Minibinder design against a Panacea domain-containing protein from unclassified Psychrobacillus

Target sequence: MRWLFDKKGLKKTTAADVASFIVHLCNKDEKSGHYRTLQNVKMQKLLYYCQGYSYYMNQKPLFRDYFEAWPYGPSIPRIHRRFSIYGQNDIHSSEGEVDLPYLTDEEKKIIEHVWDDLGNYNVFALVNATLLEDPWKLANEKGTVFITPDSIHAYFNEISYLGEEHGKSK

Starting minibinder: MAERLVAVVLLFDGGTLQLAIELSELRAALRAARRSGSSKKQHVYNRLDPEQRERVEAFLAERGKSVADLRRYNILIVFSRVR

Structure prediction before any mutation:
Amino acid sequence: MRWLFDKKGLKKTTAADVASFIVHLCNKDEKSGHYRTLQNVKMQKLLYYCQGYSYYMNQKPLFRDYFEAWPYGPSIPRIHRRFSIYGQNDIHSSEGEVDLPYLTDEEKKIIEHVWDDLGNYNVFALVNATLLEDPWKLANEKGTVFITPDSIHAYFNEISYLGEEHGKSK
Amino acid sequence: MAERLVAVVLLFDGGTLQLAIELSELRAALRAARRSGSSKKQHVYNRLDPEQRERVEAFLAERGKSVADLRRYNILIVFSRVR
């Protein structure tokens, strides 16, 4: 398993930490009367956009995990396995009931922004978007398993973050 | 060679449209949107050539929407380089 490093050594935040926080945000919205679907495949896309947005905003990755170029877009094998028990169904709310002391306010802001912007899209819309973006296309064209961190970094800094609408409503 | 990009217009319930725009024009649109605090989608639309604008208008019309709706809906625009 390959891992990303920052200036302080091994990046401590994992995709699993971020996934748990996304489920937490989903639960919070549901308690406020705002239900959103959240399946394994959709979680994978949201994680990809969280990583990309972190590169855009902070010039560094949000978490240490690498993406692979799967037929249905960028995916992290460990995360796919974690949520495989749900099949195509929504991830259970208990997955958001974890202690999150390792997420900084900066990291939470990244995840909250992506959730607010993209959380209402259905899984097919997000999959289709990722299949048209350079990171997945470059890996697919080269026939490589991994989507390189550099390709994610370059794409999100050159082309801008998806869903960049200020004053966004529900 | 000038690079052309594909823009994808996504609606909440799905549907996609691919558009062509030069990278320099896309960058200018994104800078203008940031400076004015206004919609990236409107600035991209304003920089499309007439053929691409017509395609956007037709795509929206098929879904009961117009260019005025670009600002009001969660419409996702995705860009990919043309190889």

All structures and effects described here are computed predictions, and none has been confirmed by experiment.

1. Lys40Phe puts an aromatic ring in place of a charge in the binder's second helix. The starting design, our first parent sequence, has no reliably modelled position on the target, so Lys40 has no assignable partners. The mutant's affinity is estimated to be lower than the parent's. It too lacks a settled pose, leaving no contacts to explain the drop, and the parent stays.

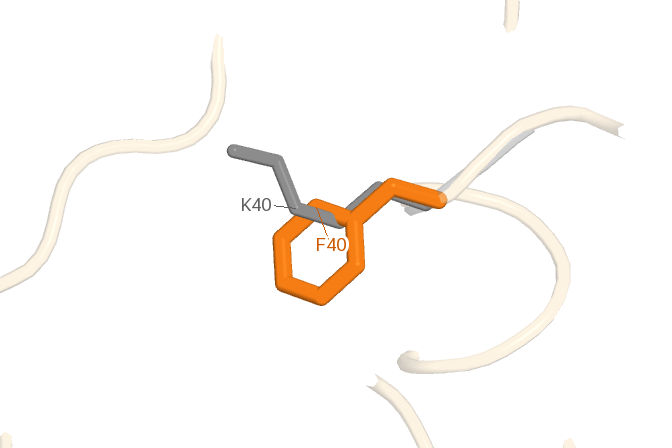
Lys40Phe, with the old binder overlaid on the new pose and no target residue near enough to draw; in the close-ups, old side chains are gray, new ones orange and target residues blue. Each close-up shows one of several predicted models, with close polar atoms joined by dashes; the text counts only contacts that most of the models share.

2. Phe12Glu and Asp13Met change neighbors in the loop after the binder's first strand, neither with known contacts. With these substitutions, predicted binding weakens. The pair effectively swaps an acidic and a hydrophobic position, but without a dependable pose the cost has no structural explanation. Neither is kept.

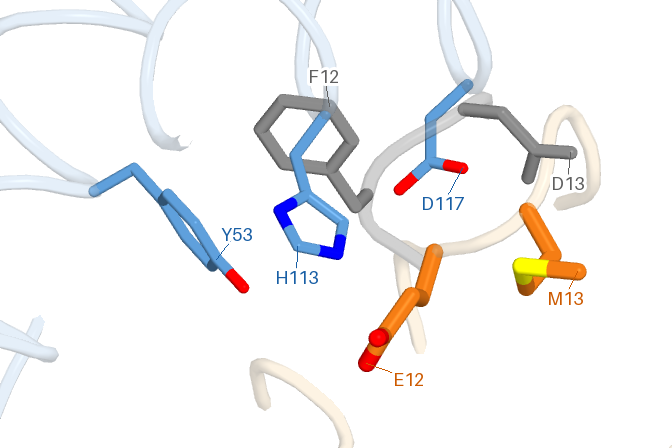
Phe12Glu and Asp13Met, with the old binder overlaid on the new pose, near target Tyr53, His113 and Asp117.

3. Gly15Ser, in the second strand, comes with Leu30Lys, in the first helix; neither old residue has a defined partner. With the parent sequence as the baseline, the pair raises predicted affinity, and this mutant becomes the parent. A definite pose emerges, in which Lys30 hydrogen bonds to the backbone of target Asn157 and Glu158, while Ser15 makes no consistent contact. A lysine amine suits exposed carbonyls and may help fix the orientation, although serine could also contribute through the fold.

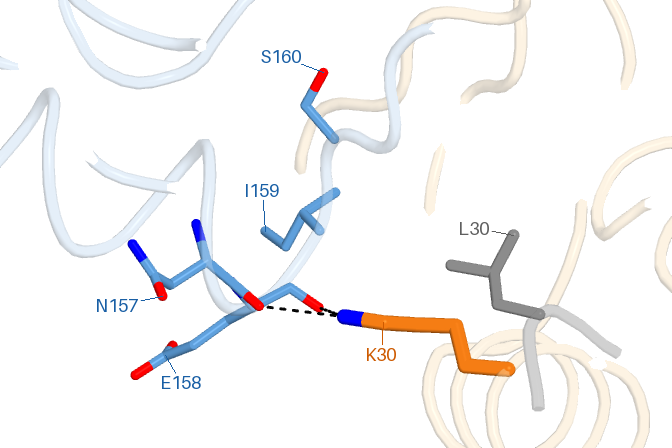
Leu30Lys beside target Asn157, Glu158, Ile159 and Ser160.

4. Phe12Leu and Phe79Leu replace two aromatic rings. Phe12 rests against target Asn120 and Tyr121, while Phe79, in the third strand, lies on target Ile159 and hydrogen bonds through its backbone to target Tyr155. The mutant's affinity is estimated to fall below the parent's, and it is dropped. Its placement becomes uncertain. Leucine is still hydrophobic but offers less surface and no flat face, which could matter at either site.

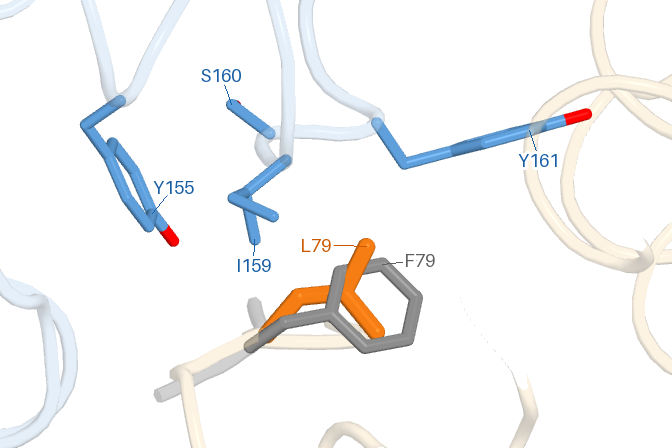
Phe79Leu with target Tyr155, Ile159, Ser160 and Tyr161.

5. Ser38Asp changes a loop residue with no regular target contact, and Lys40Gln a side chain lying against target Tyr161. With both, predicted binding holds about steady, so the parent is retained. Asp38 finds no partner. Gln40 still meets Tyr161 and adds packing and a backbone hydrogen bond to target Glu164, while binder Ser80 loses its bond to target Leu132. A long polar side chain seems adequate at position 40, even uncharged.

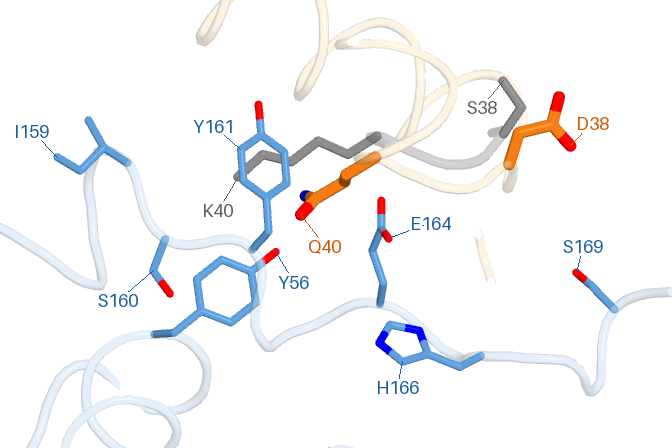
Lys40Gln and Ser38Asp near target Tyr56, Tyr161, Glu164 and His166.

6. Arg71Phe, in the fourth helix, is paired with Phe79Lys. Arg71 only grazes target Glu164 and Lys170, whereas Phe79 packs against target Ile159. Relative to the parent, the pair sharply lowers predicted affinity and is discarded. No reliable pose remains. A charge in place of a ring on isoleucine is a plausible cause, and both mutants lacking Phe79 lose their pose, but each carries a second substitution.

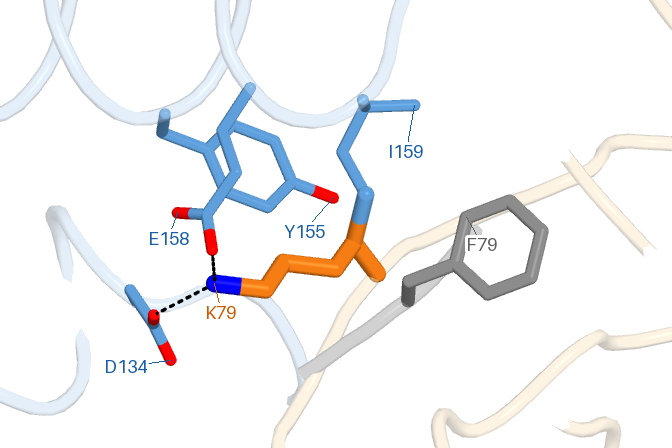
Phe79Lys among target Asp134, Tyr155, Glu158 and Ile159.

7. Leu5Pro and Leu10Asn both fall in the first strand. Leu5 brushes target Ile159; Leu10 packs against target Tyr121 and Ala125, with a backbone hydrogen bond to the tyrosine. The mutant's affinity is estimated to be far below the parent's, which stands. The model can no longer place the binder with confidence. Proline removes a backbone NH used in strand pairing, and asparagine brings an amide to a nonpolar patch, so either could be responsible.

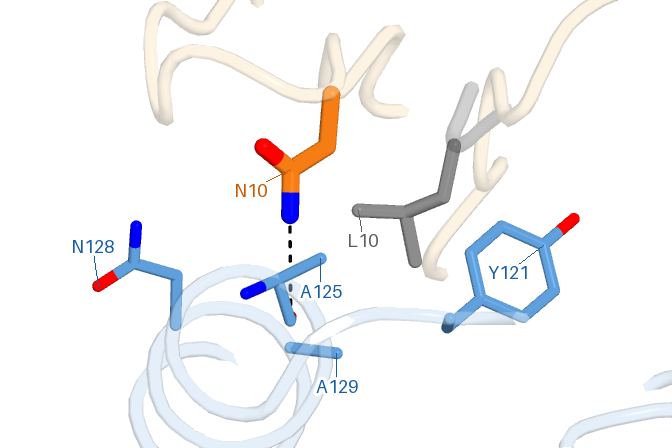
Leu10Asn facing target Tyr121, Ala125, Asn128 and Ala129.

8. Ser80Tyr enlarges a third-strand residue that hydrogen bonds to the backbone of target Leu132. With this substitution alone, modelled binding weakens, and it is not adopted. The pose becomes uncertain. The likeliest reading is that the strand runs too close to the target here to accommodate a ring.

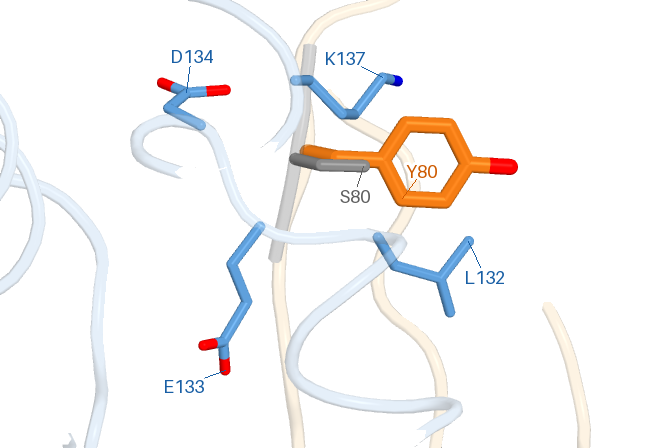
Ser80Tyr beside target Leu132, Glu133, Asp134 and Lys137.

9. Phe12Thr alters the loop residue lying on target Asn120 and Tyr121, and Arg63His a third-helix residue with no persistent target contact. Against the parent baseline, the pair greatly raises predicted affinity, giving a new parent. Thr12 keeps both contacts and adds a backbone-to-backbone hydrogen bond with target Asn122, while His63 stays off the interface. Binder Lys30 and Lys40 both gain salt bridges to target Glu164, and Lys30 bonds to the target's Ser160 backbone, though binder Val78 leaves target Glu133. A compact threonine may let the loop settle closer, where the longer leucine or charged glutamate might not, but none was tried alone.

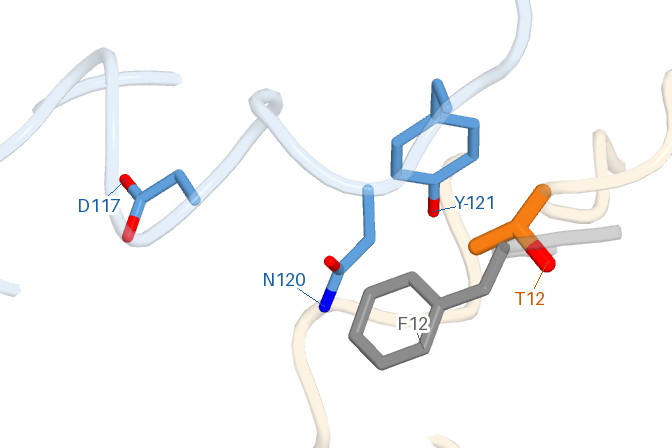
Phe12Thr with target Asp117, Asn120 and Tyr121.

10. Arg81Glu and Arg83Ala remove two positive charges near the binder's C terminus. Arg81 forms a salt bridge with target Asp134 and packs on target Ile159; Arg83 pairs with target Glu141. The mutant's affinity is estimated to be much lower than the parent's, and it is set aside. Glu81 makes backbone hydrogen bonds to target Asp134 and Lys137 but puts like charges together at Asp134, and Ala83 has no steady partner. The binder's Lys40 bridge and Tyr73 bond to target Glu165 also go. Trading attraction for repulsion on this acidic surface probably explains much of the loss.

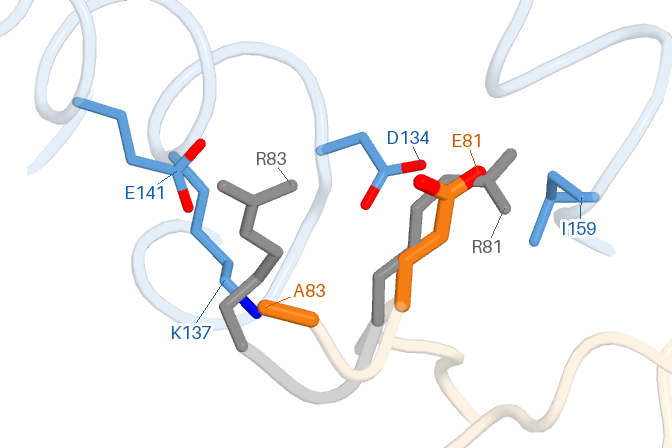
Arg81Glu and Arg83Ala opposite target Asp134, Lys137, Glu141 and Ile159.

11. Leu11Ala, in the first strand, and Leu23Thr, in the first helix, shrink residues that only skim the target, at Tyr121 and Ala125 and at Ile159 respectively. With both, predicted binding weakens greatly, so the leucines stay. Ala11 keeps its slight contacts and Thr23 has none. Binder Leu10 and Val78 pick up contacts, but both salt bridges to target Glu164 disappear, as does binder Tyr73's backbone bond to target Tyr121. Such distant changes suggest that one or both leucines support the binder's own fold.

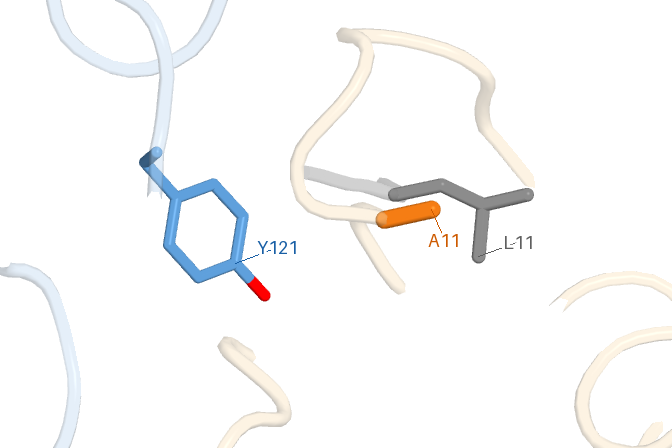
Leu11Ala near target Tyr121.

12. Ser80Gly removes a side chain that hydrogen bonds to target Lys137 and the Leu132 backbone. Compared with the parent, it raises predicted affinity and is carried forward. Gly80 only lightly touches target Leu132, Asp134 and Lys137, but neighboring binder Arg81 gains a backbone hydrogen bond to Asp134. The gain comes despite losing the links from binder Tyr73 to target Glu165 and from binder Arg83 to target Glu141. Taken with the tyrosine result, this suggests that close approach matters more here than side-chain bonding.

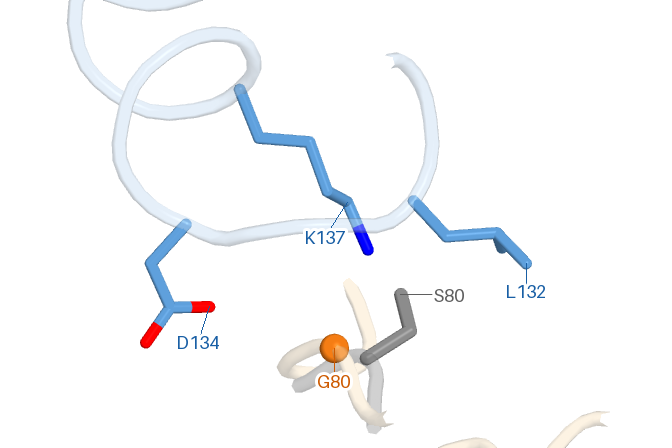
Ser80Gly beside target Leu132, Asp134 and Lys137.

13. Asn74Gly trims a residue in the loop before the third strand, whose backbone hydrogen bonds to target Tyr121. The mutant's affinity is estimated to be lower than the parent's, so asparagine remains. Gly74 keeps that bond, but binder Tyr73 loses its own, and both salt bridges to target Glu164 break. New contacts to target Tyr56, Asp116 and Asn157 apparently do not compensate. Glycine may loosen a loop that needs to hold its shape.

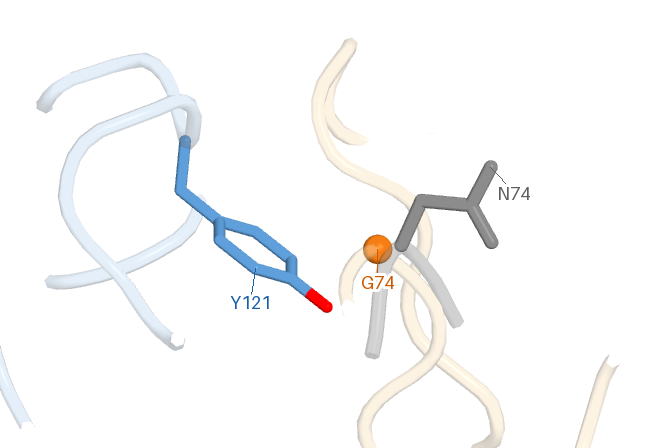
Asn74Gly next to target Tyr121.

14. Leu26Ala shortens a first-helix side chain that packs against target Ile159. With alanine here, computed binding weakens, and the parent is unchanged. Ala26 makes a backbone hydrogen bond to target Tyr161, and binder Lys30 now leans on target Glu164, but the Ile159 packing is gone. A methyl group is presumably too short to cover that hydrophobic side chain.

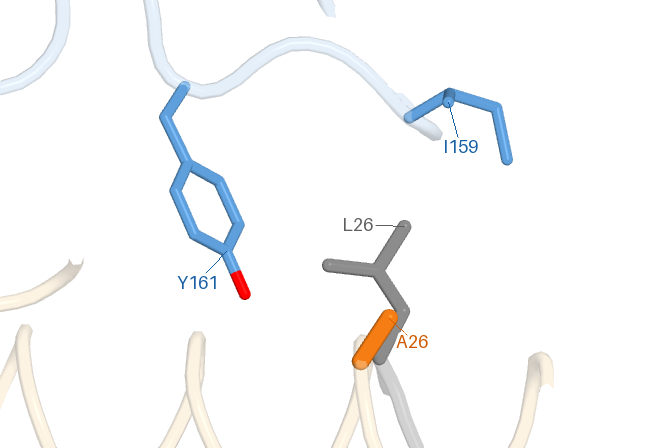
Leu26Ala with target Ile159 and Tyr161.

15. Leu11Ile accompanies Leu76Asn, in the third strand. Leu11 is marginal to the interface, while Leu76 packs against target Leu118 and Tyr121. From the parent baseline, the pair lowers predicted affinity by a wide margin and is rejected. Ile11 touches as lightly as leucine did. Asn76 retains a backbone bond to Tyr121 but loses both packing contacts, and binder Ile75 loses its bond to that tyrosine. Burying an amide on a greasy patch is the likelier cost, though a change at position 11 also featured in an earlier large drop.

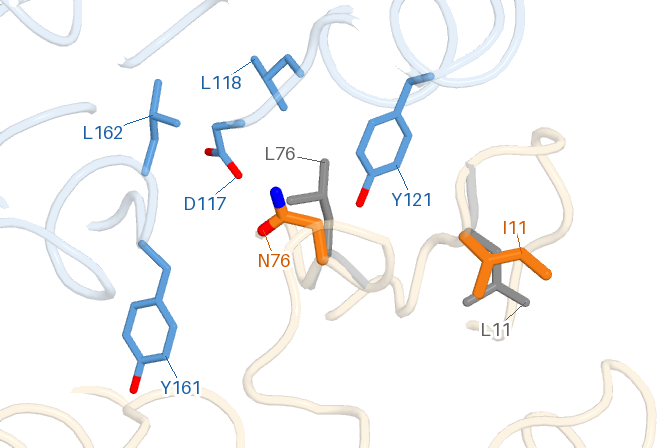
Leu76Asn and Leu11Ile near target Asp117, Leu118, Tyr121, Tyr161 and Leu162.

16. Ile77Glu introduces an acid into the third strand, where Ile77 hydrogen bonds through its backbone to target Tyr161. The mutant's affinity is estimated to be far lower than the parent's, and isoleucine is kept. The pose is no longer reliable. Glutamate has the same backbone groups, so the fault probably lies in its charge amid hydrophobic neighbors or its weaker preference for a strand.

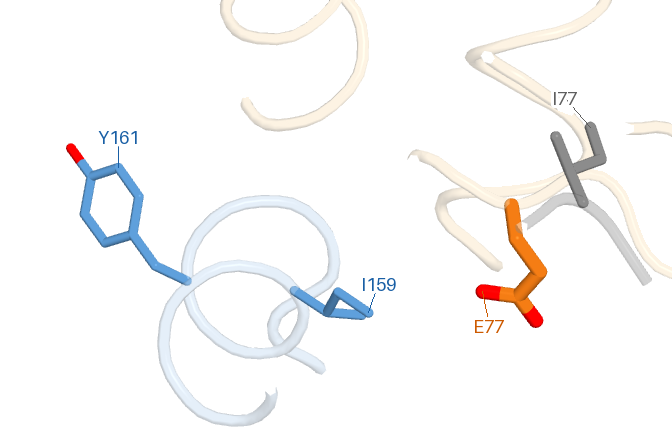
Ile77Glu near target Ile159 and Tyr161.

17. Lys30Tyr is combined with Gln52Asp, in the third helix. Lys30 bonds to the backbone of target Glu158 and Ser160 and forms a salt bridge with target Glu164; Gln52 has no lasting contact. With this pair, predicted binding improves, and both are kept. Tyr30 gives up the bridge but hydrogen bonds to the backbone of target Ile159 and packs against target Tyr161. Like lysine, it can donate to a carbonyl, and its ring adds buried surface. Asp52 stays off the target, although an indirect contribution cannot be excluded.

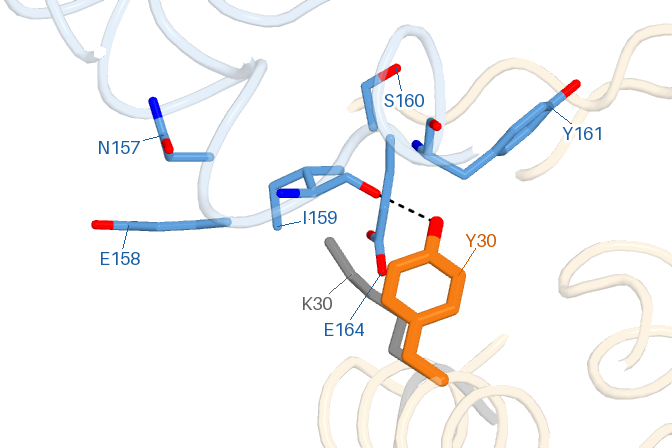
Lys30Tyr along target Asn157 to Tyr161, with Glu164 nearby.

This mutant is the best design overall, with a confidently modelled interface and predicted binding far better than the start. It carries Phe12Thr, Gly15Ser, Leu30Tyr, Gln52Asp, Arg63His and Ser80Gly.

Final minibinder: MAERLVAVVLLTDGSTLQLAIELSELRAAYRAARRSGSSKKQHVYNRLDPEDRERVEAFLAEHGKSVADLRRYNILIVFGRVR

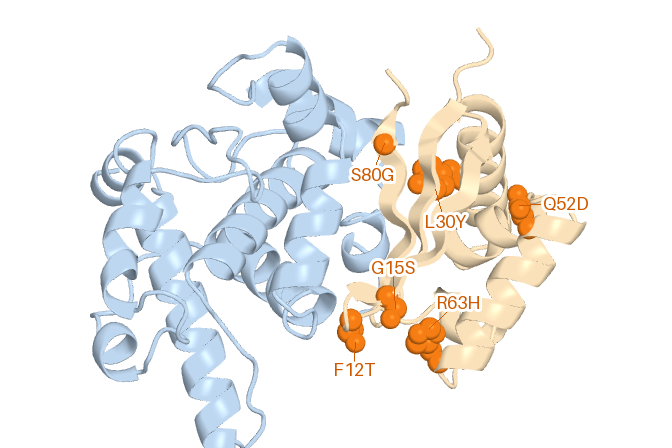
The final complex, with the target pale blue, the binder pale orange and side chains that differ from the start as orange spheres.

The predictions favor a binder that lays its third strand and the preceding loop closely against the target. Backbone groups of binder residues 73 to 76 engage target Tyr121, and those of 77 and 79 reach target Tyr161 and Tyr155. Hydrophobic side chains fill in around them: Leu76 on target Leu118 and Tyr121, Val8 and Val78 on target Leu132, Leu10 on target Ala125, and Leu26 and Phe79 on target Ile159.

At the edges, the models prefer a compact residue at binder position 12, whose backbone meets target Asn122, and a long hydrogen-bond donor at 30, with tyrosine also covering target Tyr161. Position 40 suits a long polar side chain near target Glu164, and 81 a positive charge facing target Asp134. They disfavor bulk at 80, glycine at 74, alanine at 26 and an acid at 77. Paired substitutions also argue, less directly, against an acid at 81, polar residues at 10, 76 or 79, proline in the first strand, and trimming leucines that may support the fold.